# Designing a minibinder against a Thermoprotei peroxiredoxin

A methionine on the surface of a peroxiredoxin from Thermoprotei, flanked by a proline, an arginine and a tyrosine, offered a partly hydrophobic landing place for a 93-residue minibinder. All structures and outcomes described here were computed predictions, and none was measured in an experiment.

Target sequence: MPVSRNIKTLKTTSVLVKPATVVTKIRNFTLTQDIPKGIGGEDKGPTPTEVLLASLAGCIGIVMAYHSERFNVDIDELKIDVEGDYDPRGFMGYNVKAGFTEIRARIEIKSNSPRDRVEELVRFVESHCPISDTLTSPTKVSIKYSLK

Starting binder sequence: EKYEIPMMQPGEGGLFLEKIEVEKISDKKAKVTAFMLENDKPVTLELEVSKENAEEQAKKFVEELKKIFPDGNDRAFKNAYESILEALEKLFN

Co-folded model of the target and the binder:
């Protein structure tokens, strides 16, 4: 039986700036999300779906950089491209899956380190990226609201 | 050279407006294309626009789209008209 769980809670607070700009405070940082003008927004930031892809890329990059020394890998350059497929009709209330049906990450690594060490690092990243794990395993999402 | 304007506007009967593209044909002509879905099948509506009549032609094109998508977001179609004009100005200059 586990002695105790070591669970940490992260929190963000977001407010709407009409018509569709959402400003999020995360510690001392600010993230702005919006939608393109042709969809009725003001294009003042990336969309939430784009931010999700960016969070995956950030997670991959940070985990790789953080653990590179442990695997004796010297990373000279690292580029991560992420793309995802989705049906935009879901956002508009059509009866289709609203979320991504596939997300693909491509990692380009420039390194003079031996290939087998680089491959071990990449496999570690694949299994220890919190964002990737959240996307590929069921995670409970609860939504509560209050009307004032 | 072309410009893409996401629309994502809902319609009746399985109709959905995905985007508008504005593409240069020549120094004085451009093509404005609305990409739509009808029951998952791609459908397009095109208009060849002249530099001389760009404002009038773009206005009529957006008005026609709004008739096809009457329950679409009014702000989206107003913004689409402005975005088409901006794209045409960049393509013709």
């Amino acid at each position: 039986m586990p002695v105790s769980r070591n669970i940490k809670t992260l929190k963000t607070t977001s407010v709407l700036v009409k018509p569709a700009t959402v400003v999020t405070k995360i510690r001392n940082f600010t993230l702005t999300q919006d939608i393109p003008k042709g969809i009725g927004g003001e294009d003042k930031g990336p969309t939430p779906t784009e931010v999700l892809l960016a969070s995956l890329a950030g997670c991959i990059g940070i985990v790789m950089a953080y653990h590179s020394e442990r695997f004796n890998v010297d990373i000279d350059e690292l580029k991560i491209d992420v793309e995802g497929d989705y049906d935009p009709r879901g956002f508009m209330g059509y009866n289709v899956k609203a979320g991504f049906t596939e997300i693909r990450a491509r990692i380009e690594i420039k390194s003079n380190s031996p290939r087998d060490r680089v491959e071990e690092l990449v496999r570690f990243v694949e299994s220890h990226c919190p964002i990737s794990d959240t996307l590929t395993s069921p995670t409970k999402v609860s939504i509560k609201y209050s009307l004032k | 050279e072309k410009y893409e304007i996401p629309m994502m506007q809902p319609g009746e009967g399985g109709l959905f407006l995905e985007k508008i593209e504005v593409e240069k044909i020549s120094d004085k002509k451009a093509k404005v294309t609305a990409f739509m879905l009808e029951n998952d099948k791609p459908v397009t509506l095109e208009l060849e626009v002249s530099k001389e009549n760009a404002e009038e032609q773009a206005k009529k094109f957006v008005e026609e789209l709004k008739k096809i998508f009457p329950d679409g977001n009014d702000r989206a179609f107003k913004n689409a008209y402005e975005s088409i004009l901006e794209a045409l100005e960049k393509l013709f200059n």

In the starting model, binder strands 1 and 2 lay against the target segment from P88 to Y94, which included that methionine, M92. Strand 1 and helix 2 met a second target segment, from P36 to E42. Each trial edited the parent sequence, meaning the best design up to that point, and was compared with it.

## Around the two target segments

Trial 1 made the edit R75F, and predicted binding was reduced. On binder helix 2, R75 had rested against target P19 and G40 and formed a salt bridge with E42. Phenylalanine offers bulk without charge or hydrogen-bond donors, which may have suited this partly polar spot poorly. The variant could not be placed reliably, so its own contacts were unknown.

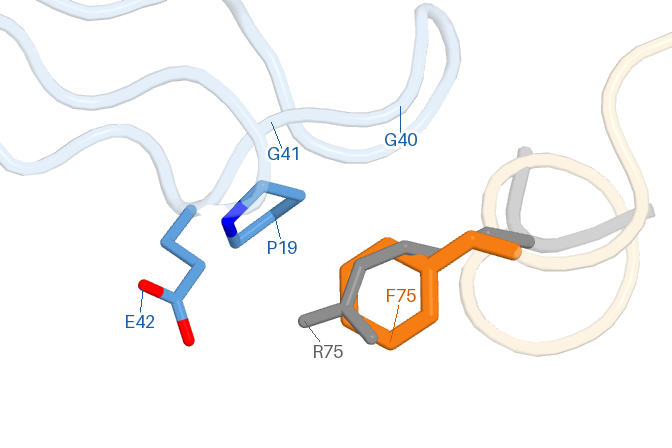
R75F is shown beside target P19, G40, G41 and E42, with the old side chain gray, the new one orange and the target's residues blue. Here and below, any dashes link polar atoms that lie close in one sampled model; only those that persist from model to model count as bonds in the text.

M7I, in trial 2, also reduced predicted binding. Binder M7 had lain against target G38, and no dependable pose emerged after the edit. Packing on a glycine means packing on backbone, something a flexible methionine may do more easily than a β-branched isoleucine.

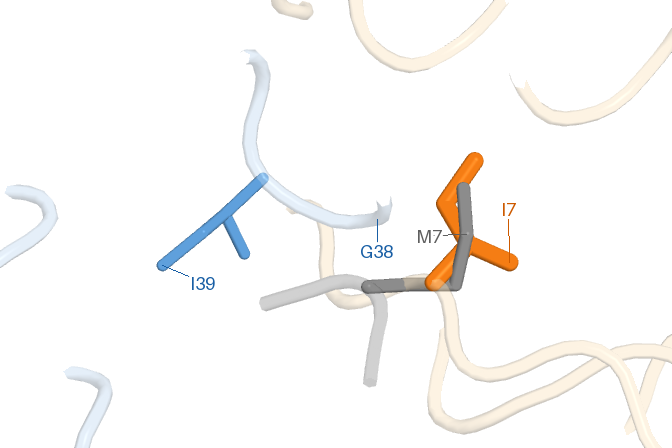
M7I is shown with target G38 and I39.

With L37N in trial 3, predicted binding was essentially unchanged. L37, on binder strand 3, had only grazed target R89. The asparagine made no lasting contact, and binder P10 lost its packing against target M92. Neither loss appeared to matter much, and the edit was not kept.

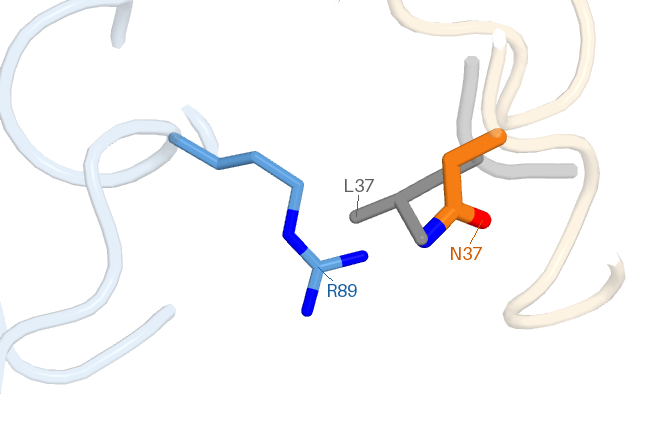
L37N is shown with target R89.

Trial 4 introduced A76I, which reduced predicted binding. The methyl group of binder A76 had sat against target I39, whereas the variant had no reliable placement. Isoleucine would seem a natural partner for another isoleucine, but there was probably too little room beneath helix 2.

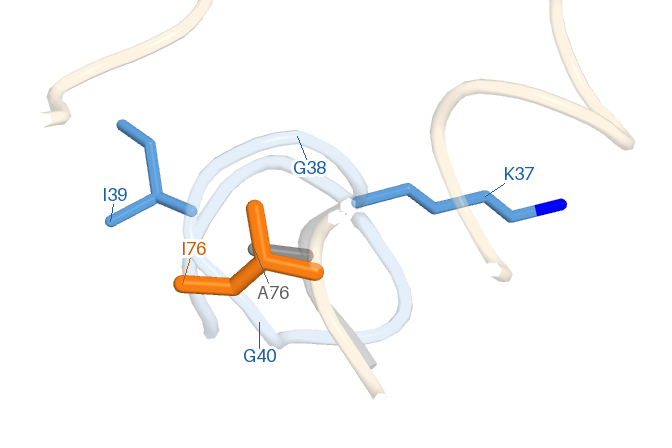
A76I is shown with target K37, G38, I39 and G40.

G11S+D40K followed in trial 5, and predicted binding was reduced. The backbone of binder G11 had hydrogen-bonded to target Y94, while D40, in a binder loop, had formed a salt bridge with target R89. Putting a positive charge near that arginine was a plausible cause, but the new pose was uncertain and neither edit was tested alone.

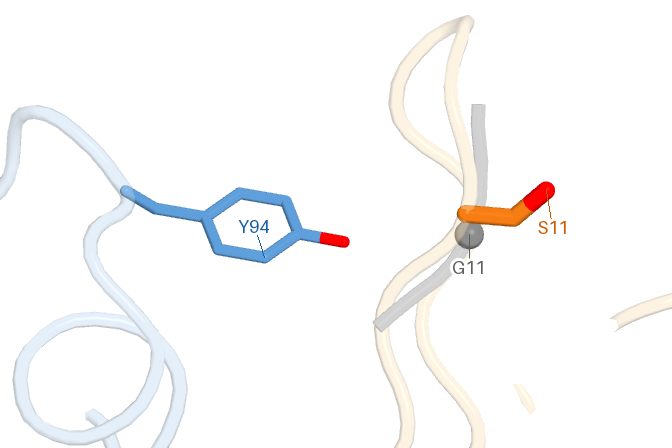
G11S is shown near target Y94, with the variant laid onto the earlier design's pose.

In trial 6, M7Q+F16M reduced predicted binding. Binder M7 had covered target G38, and F16, on strand 2, had nestled among target P88, R89, M92 and Y94. No trustworthy complex was obtained. The added polarity at position 7, the missing ring at position 16 or both could have been responsible, and the starting design remained the parent sequence.

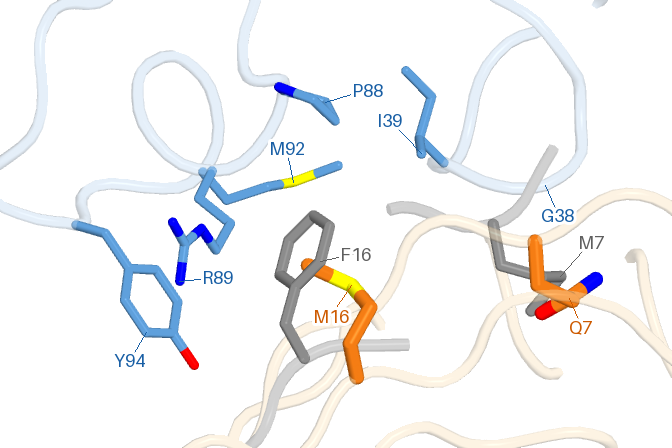
M7Q+F16M is shown with target G38, I39, P88, R89, M92 and Y94.

## The strands over target M92

Trial 7 combined M8W+P10R, and predicted binding improved. Binder M8 had touched target I39, P88 and M92; tryptophan kept those partners and also reached Y86 and F91. Binder R10 preserved the proline's packing against target M92 and Y94 and added hydrogen bonds to the backbone of M92 and G93, although binder G11 lost its bond to Y94.

A broad indole ring suits a hydrophobic patch, and arginine can lay its stem along a surface while its tip donates hydrogen bonds to carbonyls. Either could have contributed, so the credit belonged to the pair. Both edits entered the parent sequence.

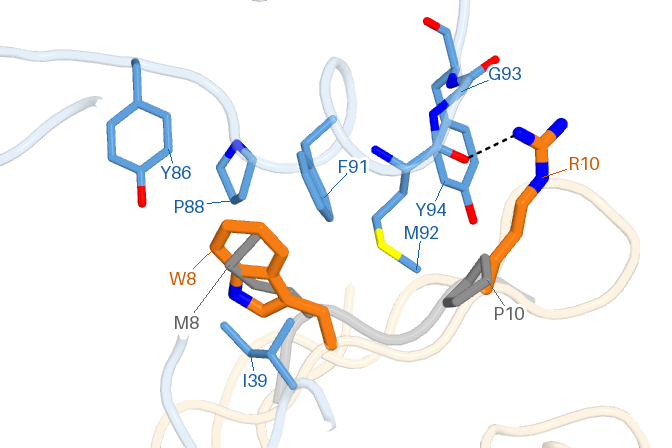
M8W+P10R is shown with target I39, Y86, P88, F91, M92, G93 and Y94.

After F16Q in trial 8, predicted binding was greatly reduced. The binder's phenyl ring had been surrounded by target P88, R89, M92 and Y94, and without it no convincing pose was found. A polar amide was presumably a poor substitute for that flat, nonpolar surface. This suggested that F16M had also been costly in trial 6, without proving it.

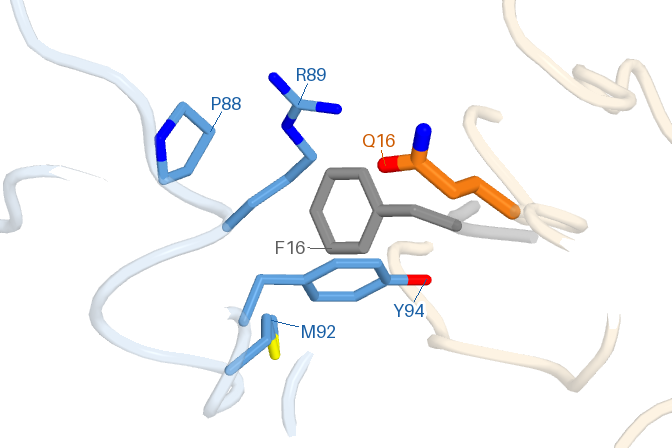
F16Q is shown with target P88, R89, M92 and Y94.

R10S reduced predicted binding in trial 9. Binder R10 had bonded to the backbone of target M92 and G93 while leaning on M92 and Y94. The variant's position was unresolved, but serine was probably too short to do both jobs, even though it can donate a hydrogen bond.

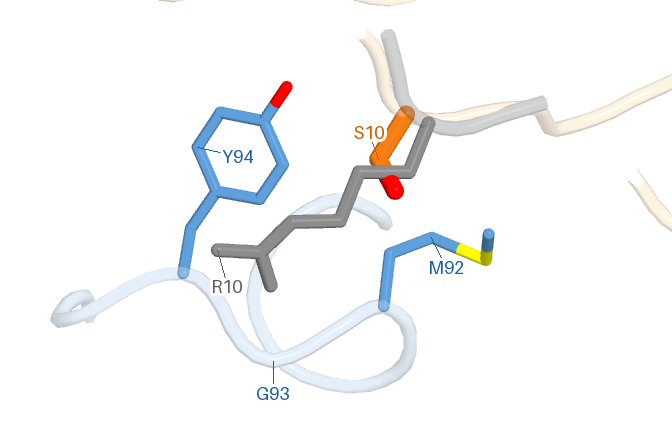
R10S is shown with target M92, G93 and Y94.

Trial 10 tested W8L, and again predicted binding was reduced. Binder W8 had stretched from target I39 to Y86, P88, F91 and M92, whereas the leucine variant had no well-defined pose. Hydrophobicity alone seemed insufficient here, perhaps because spanning both target segments took a larger side chain. The parent sequence kept W8 and R10.

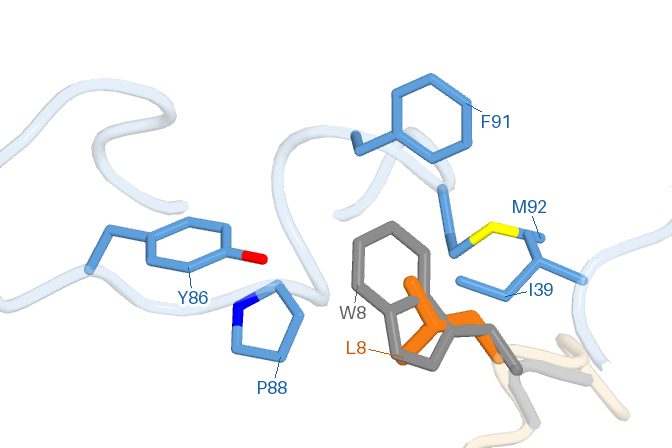
W8L is shown with target I39, Y86, P88, F91 and M92.

## Helix 2 and strand 1 along the target backbone

For N79G, in trial 11, predicted binding improved. N79, on binder helix 2, had packed against target K37 and hydrogen-bonded to its backbone. Glycine merely brushed K37 and G38, while binder P6 gained contact with target I39.

Removing the side chain may have let the binder settle more favorably, although the contacts did not establish this. A modelled hydrogen bond was evidently no guarantee that a residue was the best choice. N79G was carried forward.

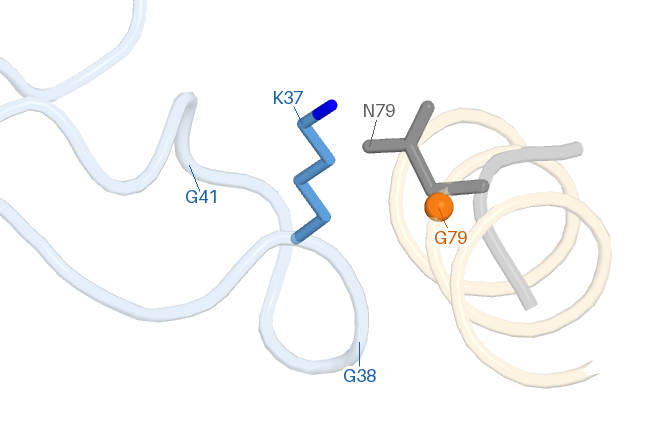
N79G is shown with target K37, G38 and G41.

The edits R10F+R75S in trial 12 sharply reduced predicted binding. Binder F10 still lay against target Y94 but could not make the arginine's bonds to the backbone of M92 and G93. Binder R75 had touched target P19 and bonded to the backbone of G40, whereas serine only skimmed K37 and G40. Binder F16 also lost contact with target Y94. Losing polar anchors on both target segments probably mattered, but each edit's share could not be separated.

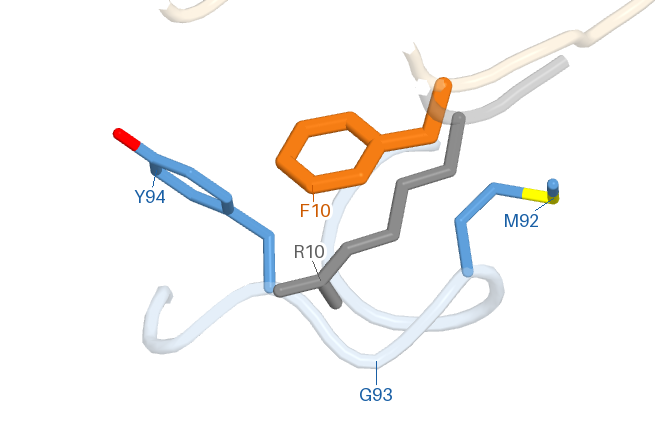
R10F is shown with target M92, G93 and Y94.

Trial 13 brought A80G, which improved predicted binding. Binder position 80 made only glancing contact with target K37 and G38, both before and after. The gains appeared elsewhere: binder W8 formed a backbone-to-backbone hydrogen bond with target G38, and the backbone of binder N39 bonded to target R89. Glycine usually costs a helix some stability, but here deleting a methyl group may have allowed a closer fit. A80G joined the parent sequence.

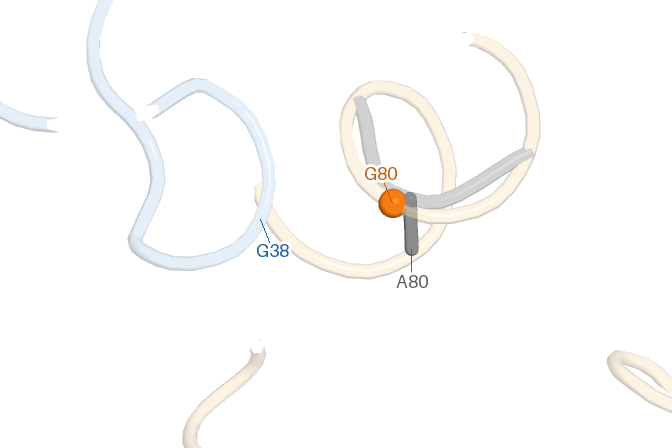
A80G is shown with target G38.

With S83K in trial 14, predicted binding was strongly reduced. Binder S83, further along helix 2, had been just within reach of target K37, and the variant could not be positioned with confidence. Repulsion between the two lysines was a reasonable inference, as was crowding by the longer side chain.

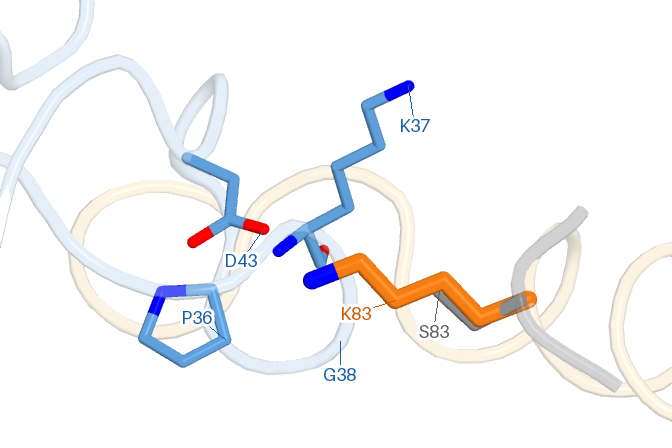
S83K is shown near target P36, K37, G38 and D43, with the variant laid onto the earlier design's pose.

## The rim beside target Y94, M92 and K37

L15F left predicted binding about the same in trial 15. Binder L15, on strand 2, had hydrogen-bonded to target Y94 through its backbone, and F15 did likewise. A contact made by the main chain probably cared little about this side-chain swap. The parent sequence retained leucine.

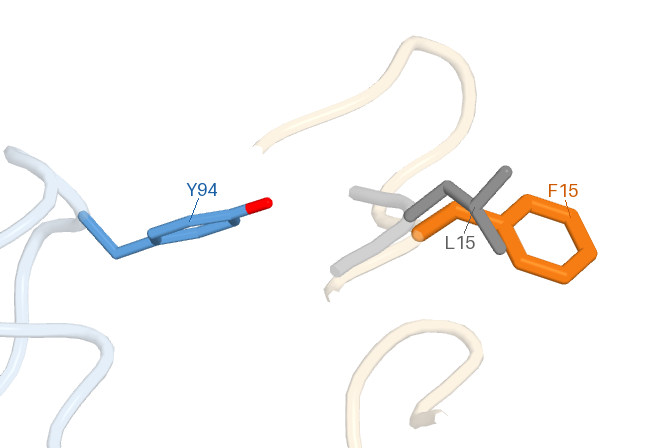
L15F is shown with target Y94.

In trial 16, Q9M produced no appreciable change in predicted binding. Both glutamine and methionine at this binder position made only marginal contact with target M92. Neighboring side chains in a strand tend to point in opposite directions, so position 9, between W8 and R10, may have faced largely away from the target.

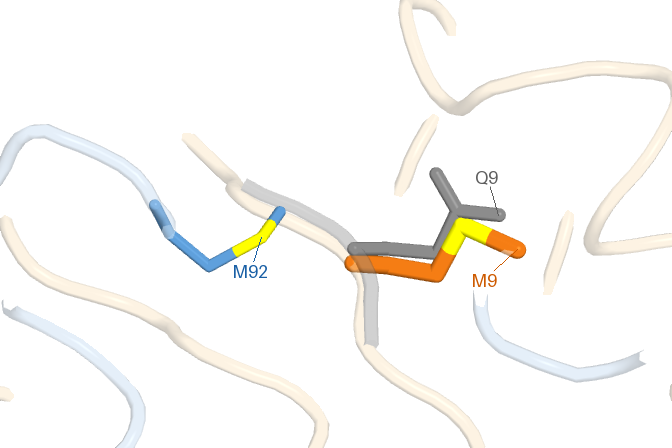
Q9M is shown with target M92.

Trial 17 tried Q9N, and predicted binding was again effectively unchanged. The shorter amide grazed target M92 much as glutamine had, supporting the view that binder position 9 contributed little to the interface. Neither replacement of Q9 was kept.

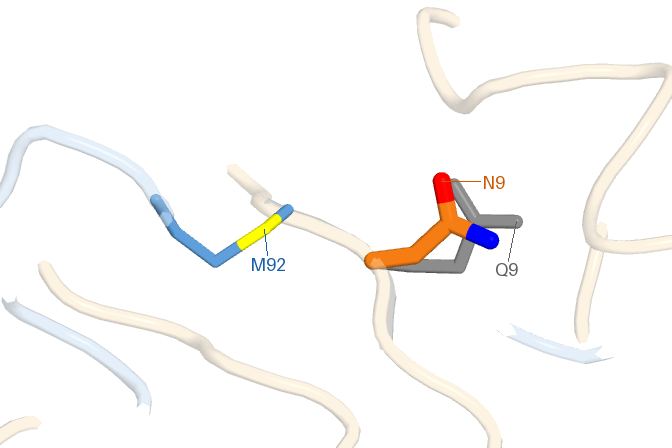
Q9N is shown with target M92.

S83V, in trial 18, improved predicted binding. Where the binder's serine had scarcely reached target K37, valine packed against it, and binder R10 regained its packing on target M92. Lysine carries its charge at the end of a hydrocarbon stem, so a compact nonpolar neighbor could plausibly use that stem without the repulsion suspected for S83K. The edit was kept.

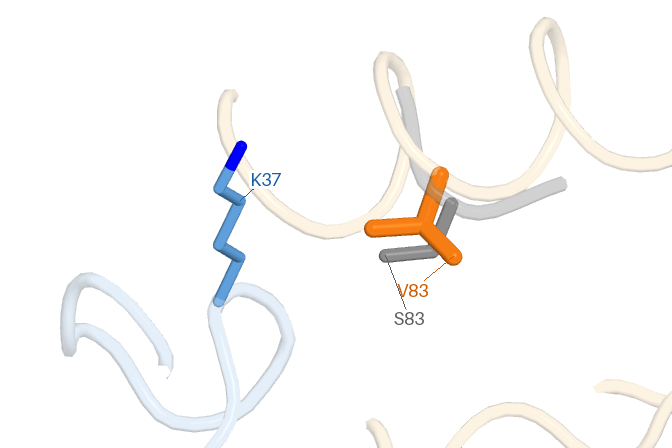
S83V is shown with target K37.

## The whole interface

The best design came from trial 18 and carried M8W+P10R+N79G+A80G+S83V. Its predicted binding was greatly improved over the start, and its interface was modelled with confidence.

Final binder sequence: EKYEIPMWQRGEGGLFLEKIEVEKISDKKAKVTAFMLENDKPVTLELEVSKENAEEQAKKFVEELKKIFPDGNDRAFKGGYEVILEALEKLFN

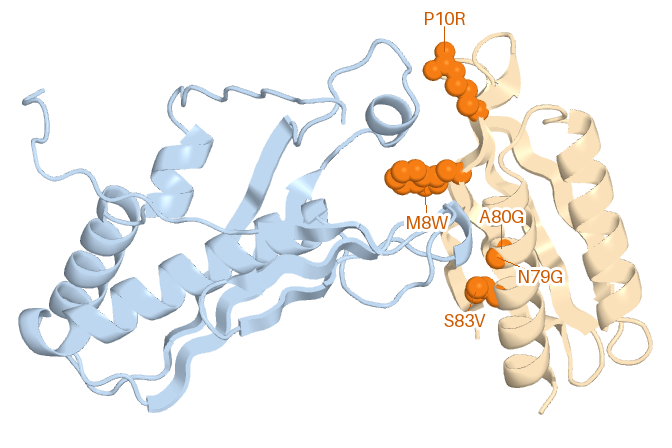
The whole final complex is shown with the target pale blue, the binder pale orange and the side chains that differ from the start as orange spheres.

Against this target, the predictions favored aromatic side chains around M92: a tryptophan at binder position 8 spanning target I39, P88, F91 and M92, and a phenylalanine at position 16 among target P88, R89, M92 and Y94. Around that core they favored arginine at binder position 10, reaching the backbone of target M92 and G93, and arginine at position 75, beside target P19 and G40. Binder D40 kept its salt bridge with target R89, although its value was never tested alone.

Along target K37 to I39, the predictions favored a flexible methionine at binder position 7 and a low-profile face on helix 2, with alanine at 76, glycines at 79 and 80, and valine at 83. Binder positions 9, 15 and 37 tolerated the replacements tried. The changes to avoid, by these predictions, were removing the rings at 8 or 16, replacing the arginines at 10 or 75, putting isoleucine at 7 or 76, and setting a lysine opposite target K37.